# Side-chain requirements for an antibody Fv against AlpA

An acidic helix beside an exposed hydrophobic patch poses a double chemical problem: a binder must compensate carboxylates for the water they lose while also covering nonpolar surface. The site examined here, on the putative DNA-binding transcriptional regulator AlpA from Actinomycetes, combines these features. All structures and mutational effects are inferred by computation rather than measured.

Target sequence: MSSTATHTDDDLMTVPDVLHVLRPLSKRTFYRWRETGKAPICIRLPNGELRIHRSDFKEWLDSHREQVAA

Starting Fv: VH: QVQLQQPGAELVKPGASVKLSCKASGYTFTNSRMHWVKQRPGRGLEWIGRINPAYGVIKYNEKFKSKATLTVDKPSSTAYMQLSSLTSEDSAVYYCAREERTIYGSEYYWGQGTTLTVSS VL: QAVVTQESALTTSPGETVTLTCRSSTGTVAAPRYANWVQEKPDHLFTGLIGGMGSRIPGVPARFSGSLIGDKAALTITGAQTEDEAIYFCALPQGDALVFGGGTKLTVL

The predicted pose of the binder on its target:
Amino acid sequence: MSSTATHTDDDLMTVPDVLHVLRPLSKRTFYRWRETGKAPICIRLPNGELRIHRSDFKEWLDSHREQVAA
Amino acid sequence: QVQLQQPGAELVKPGASVKLSCKASGYTFTNSRMHWVKQRPGRGLEWIGRINPAYGVIKYNEKFKSKATLTVDKPSSTAYMQLSSLTSEDSAVYYCAREERTIYGSEYYWGQGTTLTVSS
Amino acid sequence: QAVVTQESALTTSPGETVTLTCRSSTGTVAAPRYANWVQEKPDHLFTGLIGGMGSRIPGVPARFSGSLIGDKAALTITGAQTEDEAIYFCALPQGDALVFGGGTKLTVL
């Protein structure tokens, strides 16, 4: 199975991937969001690195949509 | 140990509403989505919807969009599904299912189900 | 909406290897969106077996495995036991939803 696009679209994101989507966003700001419970839910790998499910990141983004009319 | 505790049975009258509960323990409640599934004999399993407690994002099966309302109470780690305007078609077993998102994809843990009987 | 198709019934014997399949009417079941598999035993006892990328859920006996065979998802029981007699459902993602197959009744004689 060598299809590259399909596998990538459903994969785990790294912190750099998240920062790239949200650019410009500093790594420091992202970790501050984690400390205050405002960041997407992360999975911690044994080596300490973080991963974020793309579908969960999308839901996190959706939760921050600005309401136009009050 | 992951547990999803649901009442065994509920008996309600047609036209009323009911709020089914699913109390979670053994994991961080906000780290998993909660799904609801309907089972009737001969009708198989129907996905009703899911709620992400971390963000409050809800997705519904269009068939159930006007019937079901999903909520959570984070302090008690409890998910709820309210069913409105009950009819005999709503008599079924209703399951909650925890979706843990892992590096190997989603893994599901099931409650024991609540048998809802709508009396006629 | 997709229709998810499973064998209605299969019979096996203790010690035999049996494979259940799960197919979507709308296309090929492929990585990374494998089927989730769940076992239903009497009294509506549901136990998750296989996660969405074919991994065995923690605590599930090693004889259960998930895979892809051609355009289908597969659940294989290697060395079936009498307690494996149950109904097995697969679930396939479709957009935000899960679509369940009709279930396979496995009889172990």

HC and LC mark the antibody's heavy and light chains, each numbered sequentially; residues without a chain label belong to the target. Initially, HC Arg33, HC Arg50 and HC Arg101 form salt bridges with the helix bearing Asp56 and Glu59, while HC Tyr55 reaches across to Ile41. Each trial is compared with the best design so far, called the template.

## 1. HC N31I and HC I103M

The mutations HC N31I and HC I103M are together predicted to be neutral. In CDR-H1, HC Ile31 only grazes Ile41, as the asparagine did. In CDR-H3, HC Met103 trades Leu12 and Ile43 for Leu45 and Pro46, plausibly an even exchange of hydrophobic contacts. The template is unchanged.

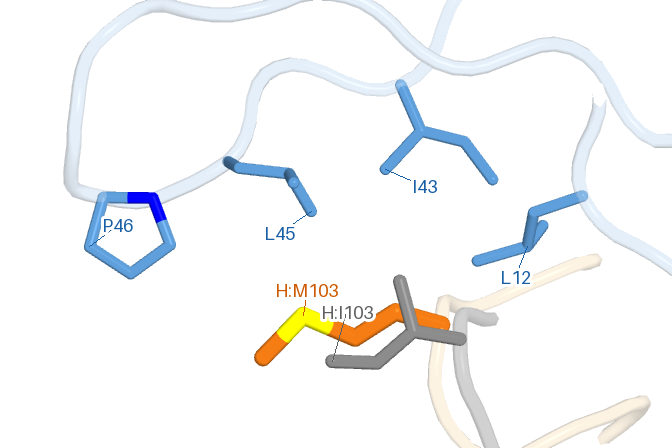
HC I103M beside target Leu12, Ile43, Leu45 and Pro46, with the old side chain gray, the new one orange and target residues blue. Throughout, dashed lines are the polar contacts of just the one model drawn; some don't hold up in repeat predictions, and the text doesn't count them.

## 2. HC N31K and LC P32Y

With HC N31K and LC P32Y, predicted affinity is about the same. HC Lys31 rests against Ile41, but this added contact brings no net advantage. LC position 32, in CDR-L1, makes no lasting target contact as either residue. Neither mutation is kept.

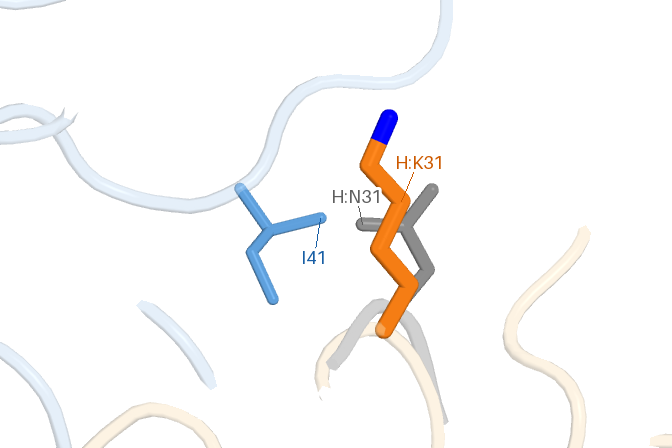
HC N31K near target Ile41.

## 3. HC R33Y and HC V57H

Combining HC R33Y and HC V57H is predicted to be beneficial. HC Tyr33 gives up the arginine's bonds to Ser55 and Glu59, instead lying against Ile41, Asp56 and Glu59 and hydrogen-bonding to Asp56. In CDR-H2, HC His57 keeps the valine's contacts with Glu59 and Ser63 and adds a hydrogen bond to Glu59.

The pose shifts, and HC Asn31 now touches Ile41 and bonds to the Cys42 backbone. Both new side chains offer a ring with a polar group, which may suit this mixed surface, but their contributions cannot be separated. This design becomes the template.

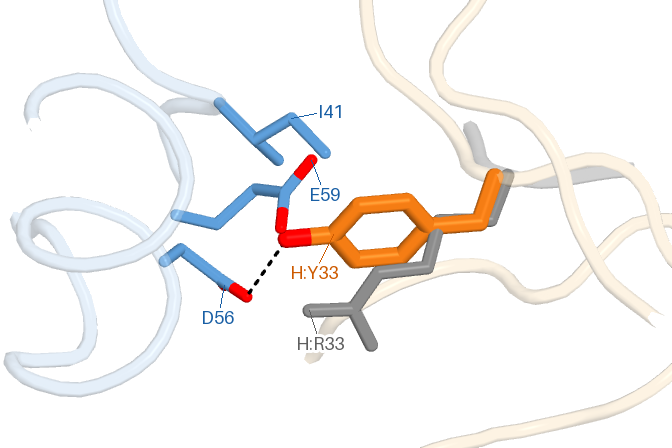
HC R33Y with target Ile41, Asp56 and Glu59, the old binder superimposed on the new pose.

## 4. HC Y33F and HC R101H

The variant carrying HC Y33F and HC R101H ranks far lower, and its placement is uncertain. Phenylalanine lacks the hydroxyl that bonded to Asp56. In the template, HC Arg101 of CDR-H3 bridges Asp10 and Asp56, bonds to Ser55 and lies against Ile41 and His53. A shorter, largely uncharged histidine is unlikely to do all this.

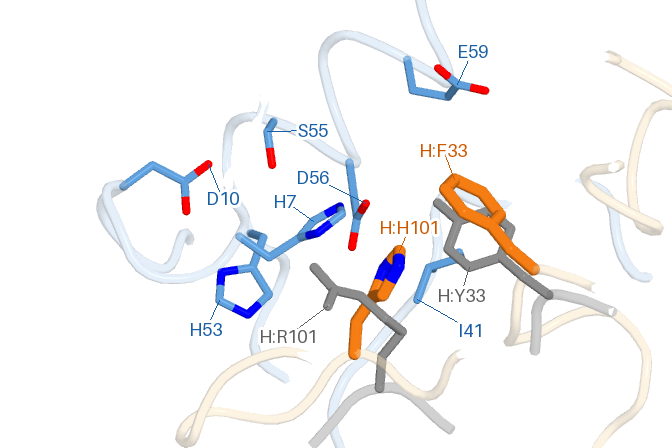
HC R101H and HC Y33F with target residues including Asp10, His53, Asp56 and Glu59.

## 5. HC N31Y and HC Y33R

Introducing HC N31Y and HC Y33R lowers predicted affinity. The Fv adopts a different pose, in which HC Arg33 resumes its original bonds to Ser55 and Glu59. HC Tyr31 still meets Ile41 but loses the bond to the Cys42 backbone, which may have helped hold the template's orientation.

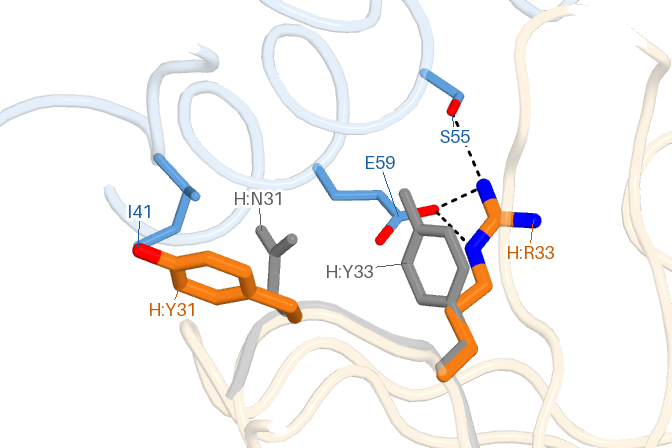
HC Y33R and HC N31Y with target Ile41, Ser55 and Glu59, the old binder overlaid on the new pose.

## 6. HC Y33I and HC N52K

With HC Y33I and HC N52K, the Fv is predicted to bind worse. HC Ile33 retains only the Ile41 contact. HC Lys52 in CDR-H2 forms salt bridges with Asp56 and Glu59, where asparagine only brushed Glu59. However, the pose shifts, HC Tyr55 leaves Lys38 and His64, and LC Asp96 approaches the like-charged Glu59. These costs may outweigh the new bridges.

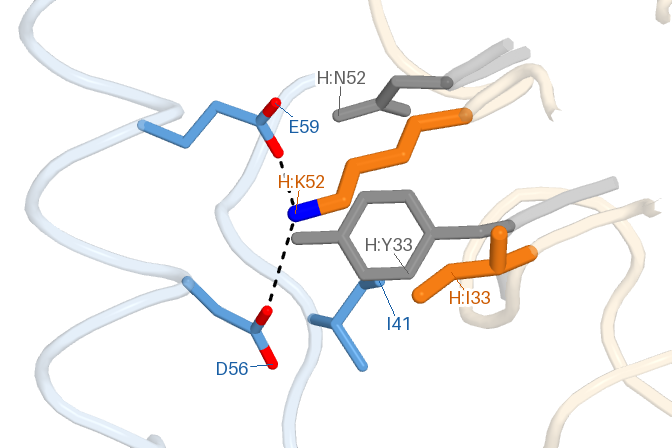
HC Y33I and HC N52K beside target Ile41, Asp56 and Glu59.

## 7. HC N31L and HC Y33F

Pairing HC N31L with HC Y33F is predicted to be strongly deleterious, leaving no reliable binding geometry. Both mutations roughly preserve size but remove the polar groups that bonded to Cys42 and Asp56. This suggests that hydrophobic bulk alone is insufficient in CDR-H1.

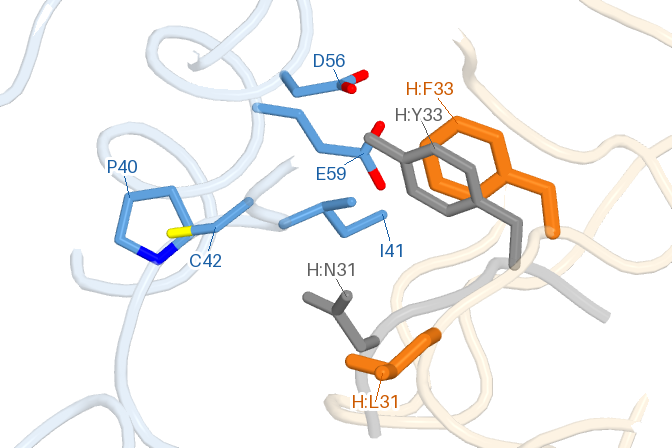
HC Y33F and HC N31L near target Ile41, Cys42, Asp56 and Glu59.

## 8. HC N31H and HC S32G

The HC N31H, HC S32G variant ranks lower. In a shifted pose, HC His31 holds neither Ile41 nor the Cys42 backbone, so polarity alone does not seem to reproduce the asparagine's fit. HC Gly32 remains as marginal to Ile41 as serine was, although it may loosen the loop.

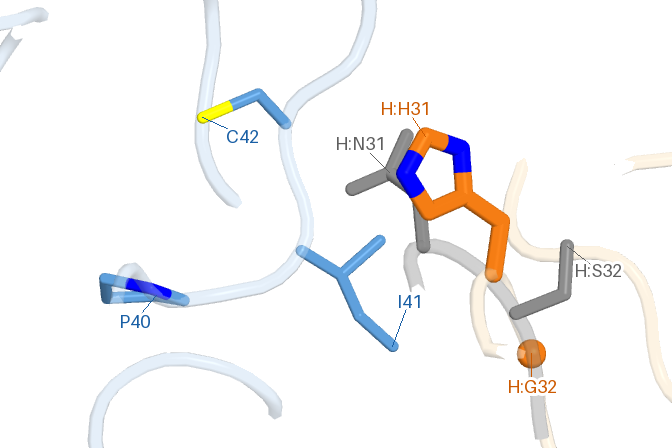
HC N31H and HC S32G beside target Pro40, Ile41 and Cys42.

## 9. HC R101F and LC I57A

HC R101F with LC I57A is much less likely to bind, by the model, and no dependable pose emerges. LC Ile57 in CDR-L2 had no steady target contact, so the loss of arginine is the likelier cause. Phenylalanine offers nothing to the charges of Asp10 and Asp56.

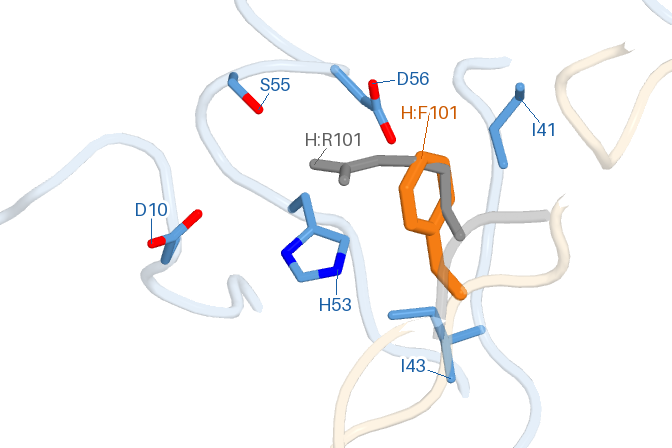
HC R101F with target residues including Asp10, Ile41, His53 and Asp56.

## 10. HC T30S and HC Y33M

After HC T30S and HC Y33M, predicted affinity is far lower and the complex is poorly defined. HC Thr30 in CDR-H1 had only skimmed Gly37 and Ile41. Methionine at HC position 33 is the more drastic change, since it removes the ring and cannot donate a hydrogen bond to Asp56.

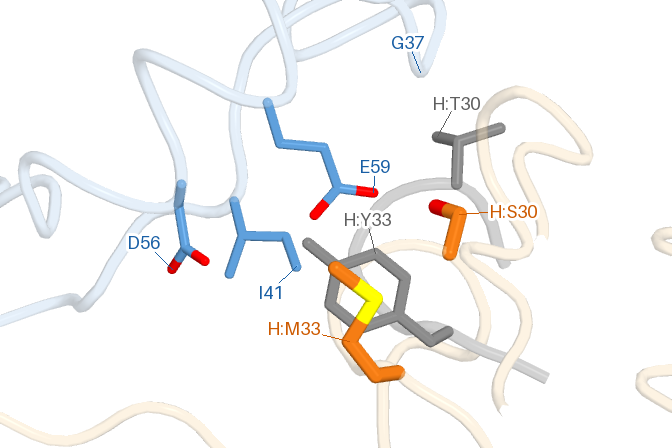
HC Y33M and HC T30S with target Gly37, Ile41, Asp56 and Glu59.

## 11. HC T102Y and HC I103S

The CDR-H3 mutations HC T102Y and HC I103S are jointly predicted to be highly deleterious, with no trustworthy pose. HC Thr102 bonded to His53 through its backbone, an arrangement that a bulky tyrosine might disturb. Serine removes the hydrophobic side chain that met Leu12. Either change could be responsible.

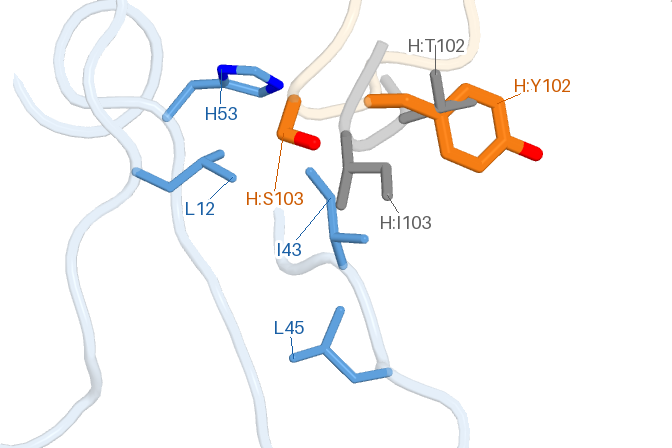
HC I103S and HC T102Y with target Leu12, Ile43, Leu45 and His53, the variant laid onto the earlier pose.

## 12. HC R50Q and HC G105M

A design with HC R50Q and HC G105M ranks far lower and cannot be placed with confidence. Glutamine removes the charge with which HC Arg50, in CDR-H2, paired with Glu59. Methionine adds bulk where HC Gly105 just reached His53, and may crowd CDR-H3.

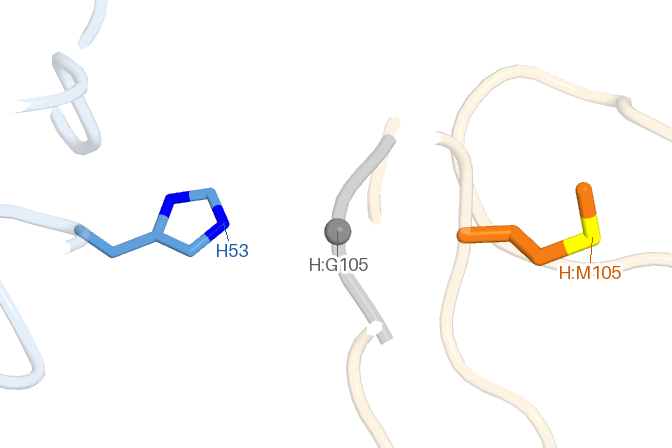
HC G105M near target His53, the variant laid onto the earlier pose.

## 13. HC Y33R and HC A54G

With HC Y33R and HC A54G, the Fv is predicted to bind better. HC Arg33 keeps the tyrosine's contact with Ile41 and forms salt bridges with both Asp56 and Glu59. HC Gly54 in CDR-H2, like the alanine, only brushes Gly37. As the pose shifts, HC Thr30 settles against Gly37, and HC Tyr55 leaves Lys38 and bonds to Glu59, while HC His57 loses its hydrogen bond to that residue.

The same arginine mutation accompanied a decline in trial 5, so context appears to matter. Here HC Asn31 is retained, and glycine may allow a closer approach. This design becomes the template.

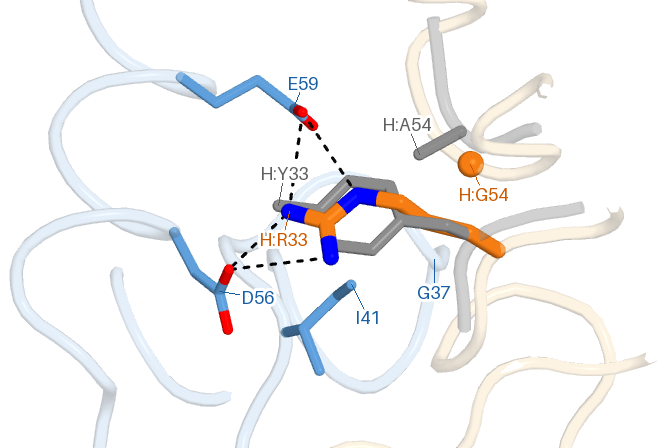
HC Y33R and HC A54G with target Gly37, Ile41, Asp56 and Glu59.

## 14. HC R50K and HC R101K

The substitutions HC R50K and HC R101K give a lower predicted affinity. HC Lys50 hardly reaches Glu59. HC Lys101 keeps the Asp56 salt bridge and adds contact with Ile43, but loses Asp10 and Ser55. Charge is conserved, so arginine's reach and multiple hydrogen-bond donors probably matter.

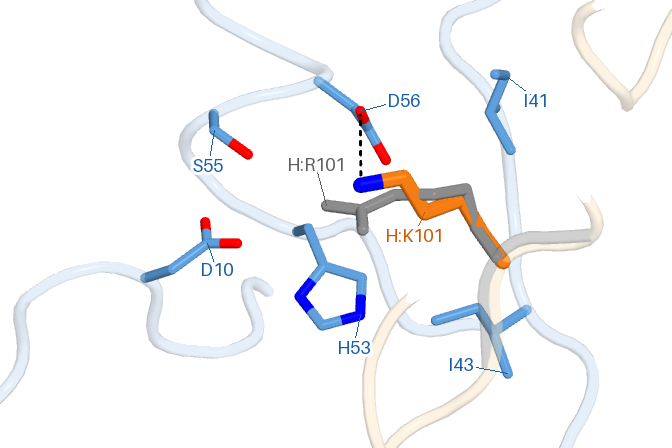
HC R101K among target Asp10, Ile41, Ile43, His53, Ser55 and Asp56.

## 15. HC R101S and LC R33D

Together, HC R101S and LC R33D make binding far less likely, by the model. HC Ser101 touches Ile43 and hydrogen-bonds to Asp56, but both salt bridges disappear. LC Asp33 in CDR-L1 gains a hydrogen bond to His7, apparently too little to offset removing two positive charges opposite an acidic site.

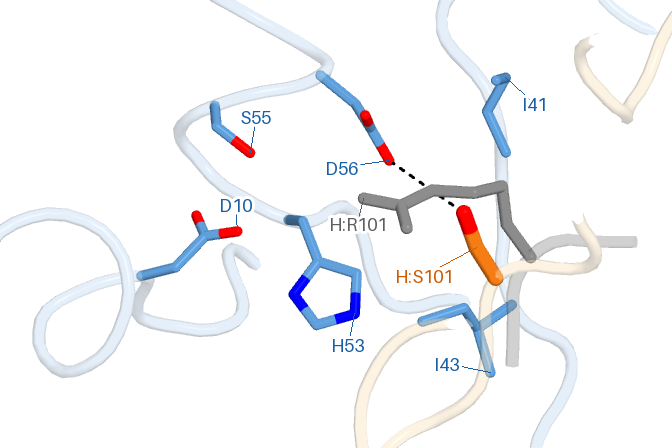
HC R101S with target residues including Asp10, Ile43 and Asp56.

## 16. HC S32Y and HC R33Q

For HC S32Y with HC R33Q, predicted affinity is much lower. HC Gln33 forms neither salt bridge and only grazes Ile41 and Glu59, while HC Tyr32 adds no real contact. HC Thr30 also loses Gly37, and HC Asn31 loses Ile41 and Cys42, suggesting that CDR-H1 disengages as a unit.

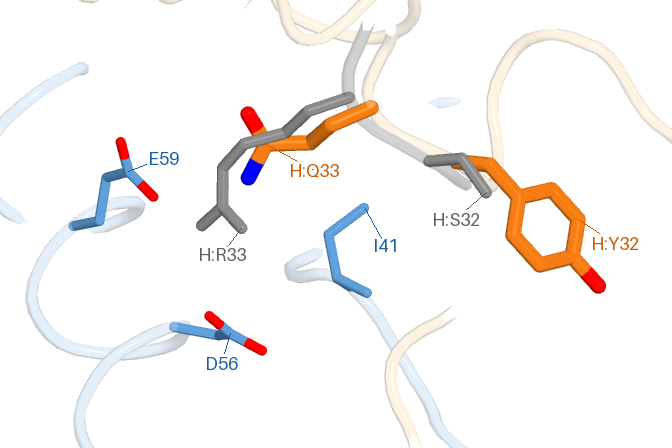
HC R33Q and HC S32Y beside target Ile41, Asp56 and Glu59.

## 17. HC N31I and HC R101H

Applying HC N31I and HC R101H yields a design that ranks far lower, with an unresolved pose. Histidine again replaces the arginine spanning Asp10 and Asp56. HC N31I was tolerated in trial 1, but the asparagine has since acquired a bond to Cys42 that an isoleucine side chain cannot make.

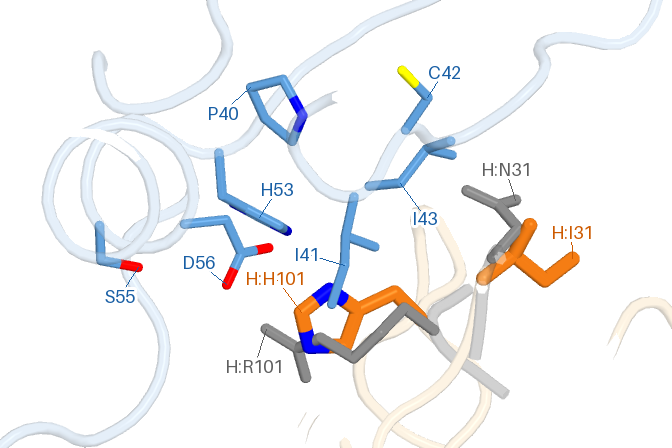
HC R101H and HC N31I with target residues including Ile41, Cys42, His53 and Asp56.

## 18. HC G54D and HC R101K

HC G54D combined with HC R101K is predicted to bind far worse. HC Lys101 makes the same reduced set of polar contacts as in trial 14, and HC Asp54 presses against Gly37. The steeper decline suggests an added cost from aspartate, perhaps through crowding or an unpaired charge.

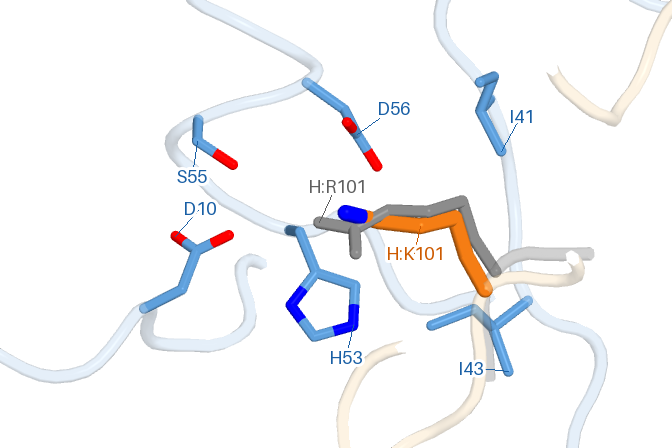
HC R101K with target Asp10, Ile41, Ile43, His53, Ser55 and Asp56.

## Requirements of the site

The best design is that of trial 13. It ranks far above the start and has a confidently predicted interface, yet differs only by HC A54G and HC V57H, since HC Arg33 has been restored.

Final Fv: VH: QVQLQQPGAELVKPGASVKLSCKASGYTFTNSRMHWVKQRPGRGLEWIGRINPGYGHIKYNEKFKSKATLTVDKPSSTAYMQLSSLTSEDSAVYYCAREERTIYGSEYYWGQGTTLTVSS VL: QAVVTQESALTTSPGETVTLTCRSSTGTVAAPRYANWVQEKPDHLFTGLIGGMGSRIPGVPARFSGSLIGDKAALTITGAQTEDEAIYFCALPQGDALVFGGGTKLTVL

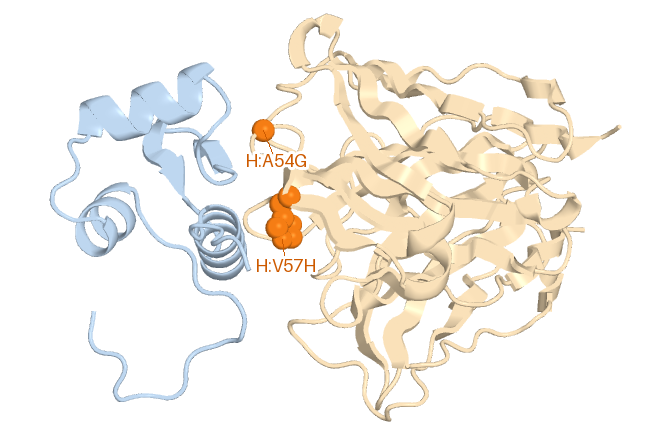
The final complex, with the target pale blue, the binder pale orange and side chains that differ from the start as orange spheres.

Because mutations were made in pairs, individual preferences remain inferences. The predictions favor three arginines facing the target's carboxylates: HC Arg101 between Asp10 and Asp56, HC Arg33 between Asp56 and Glu59, and HC Arg50 at Glu59. Every variant replacing HC Arg101 or HC Arg50 ranks lower, even with lysine. At HC position 33, tyrosine is also workable, probably because it too covers Ile41 while bonding to Asp56.

Around this core, the predictions favor HC Asn31 for the Cys42 backbone, glycine at HC position 54 beside Gly37, and the polar rings of HC Tyr55 and HC His57 along the helix. They also favor retaining HC Thr102 at His53 and a hydrophobic residue at HC position 103. They argue against nonpolar residues or glutamine at HC position 33, aspartate at HC position 54, and new contacts gained at the expense of the arginine network.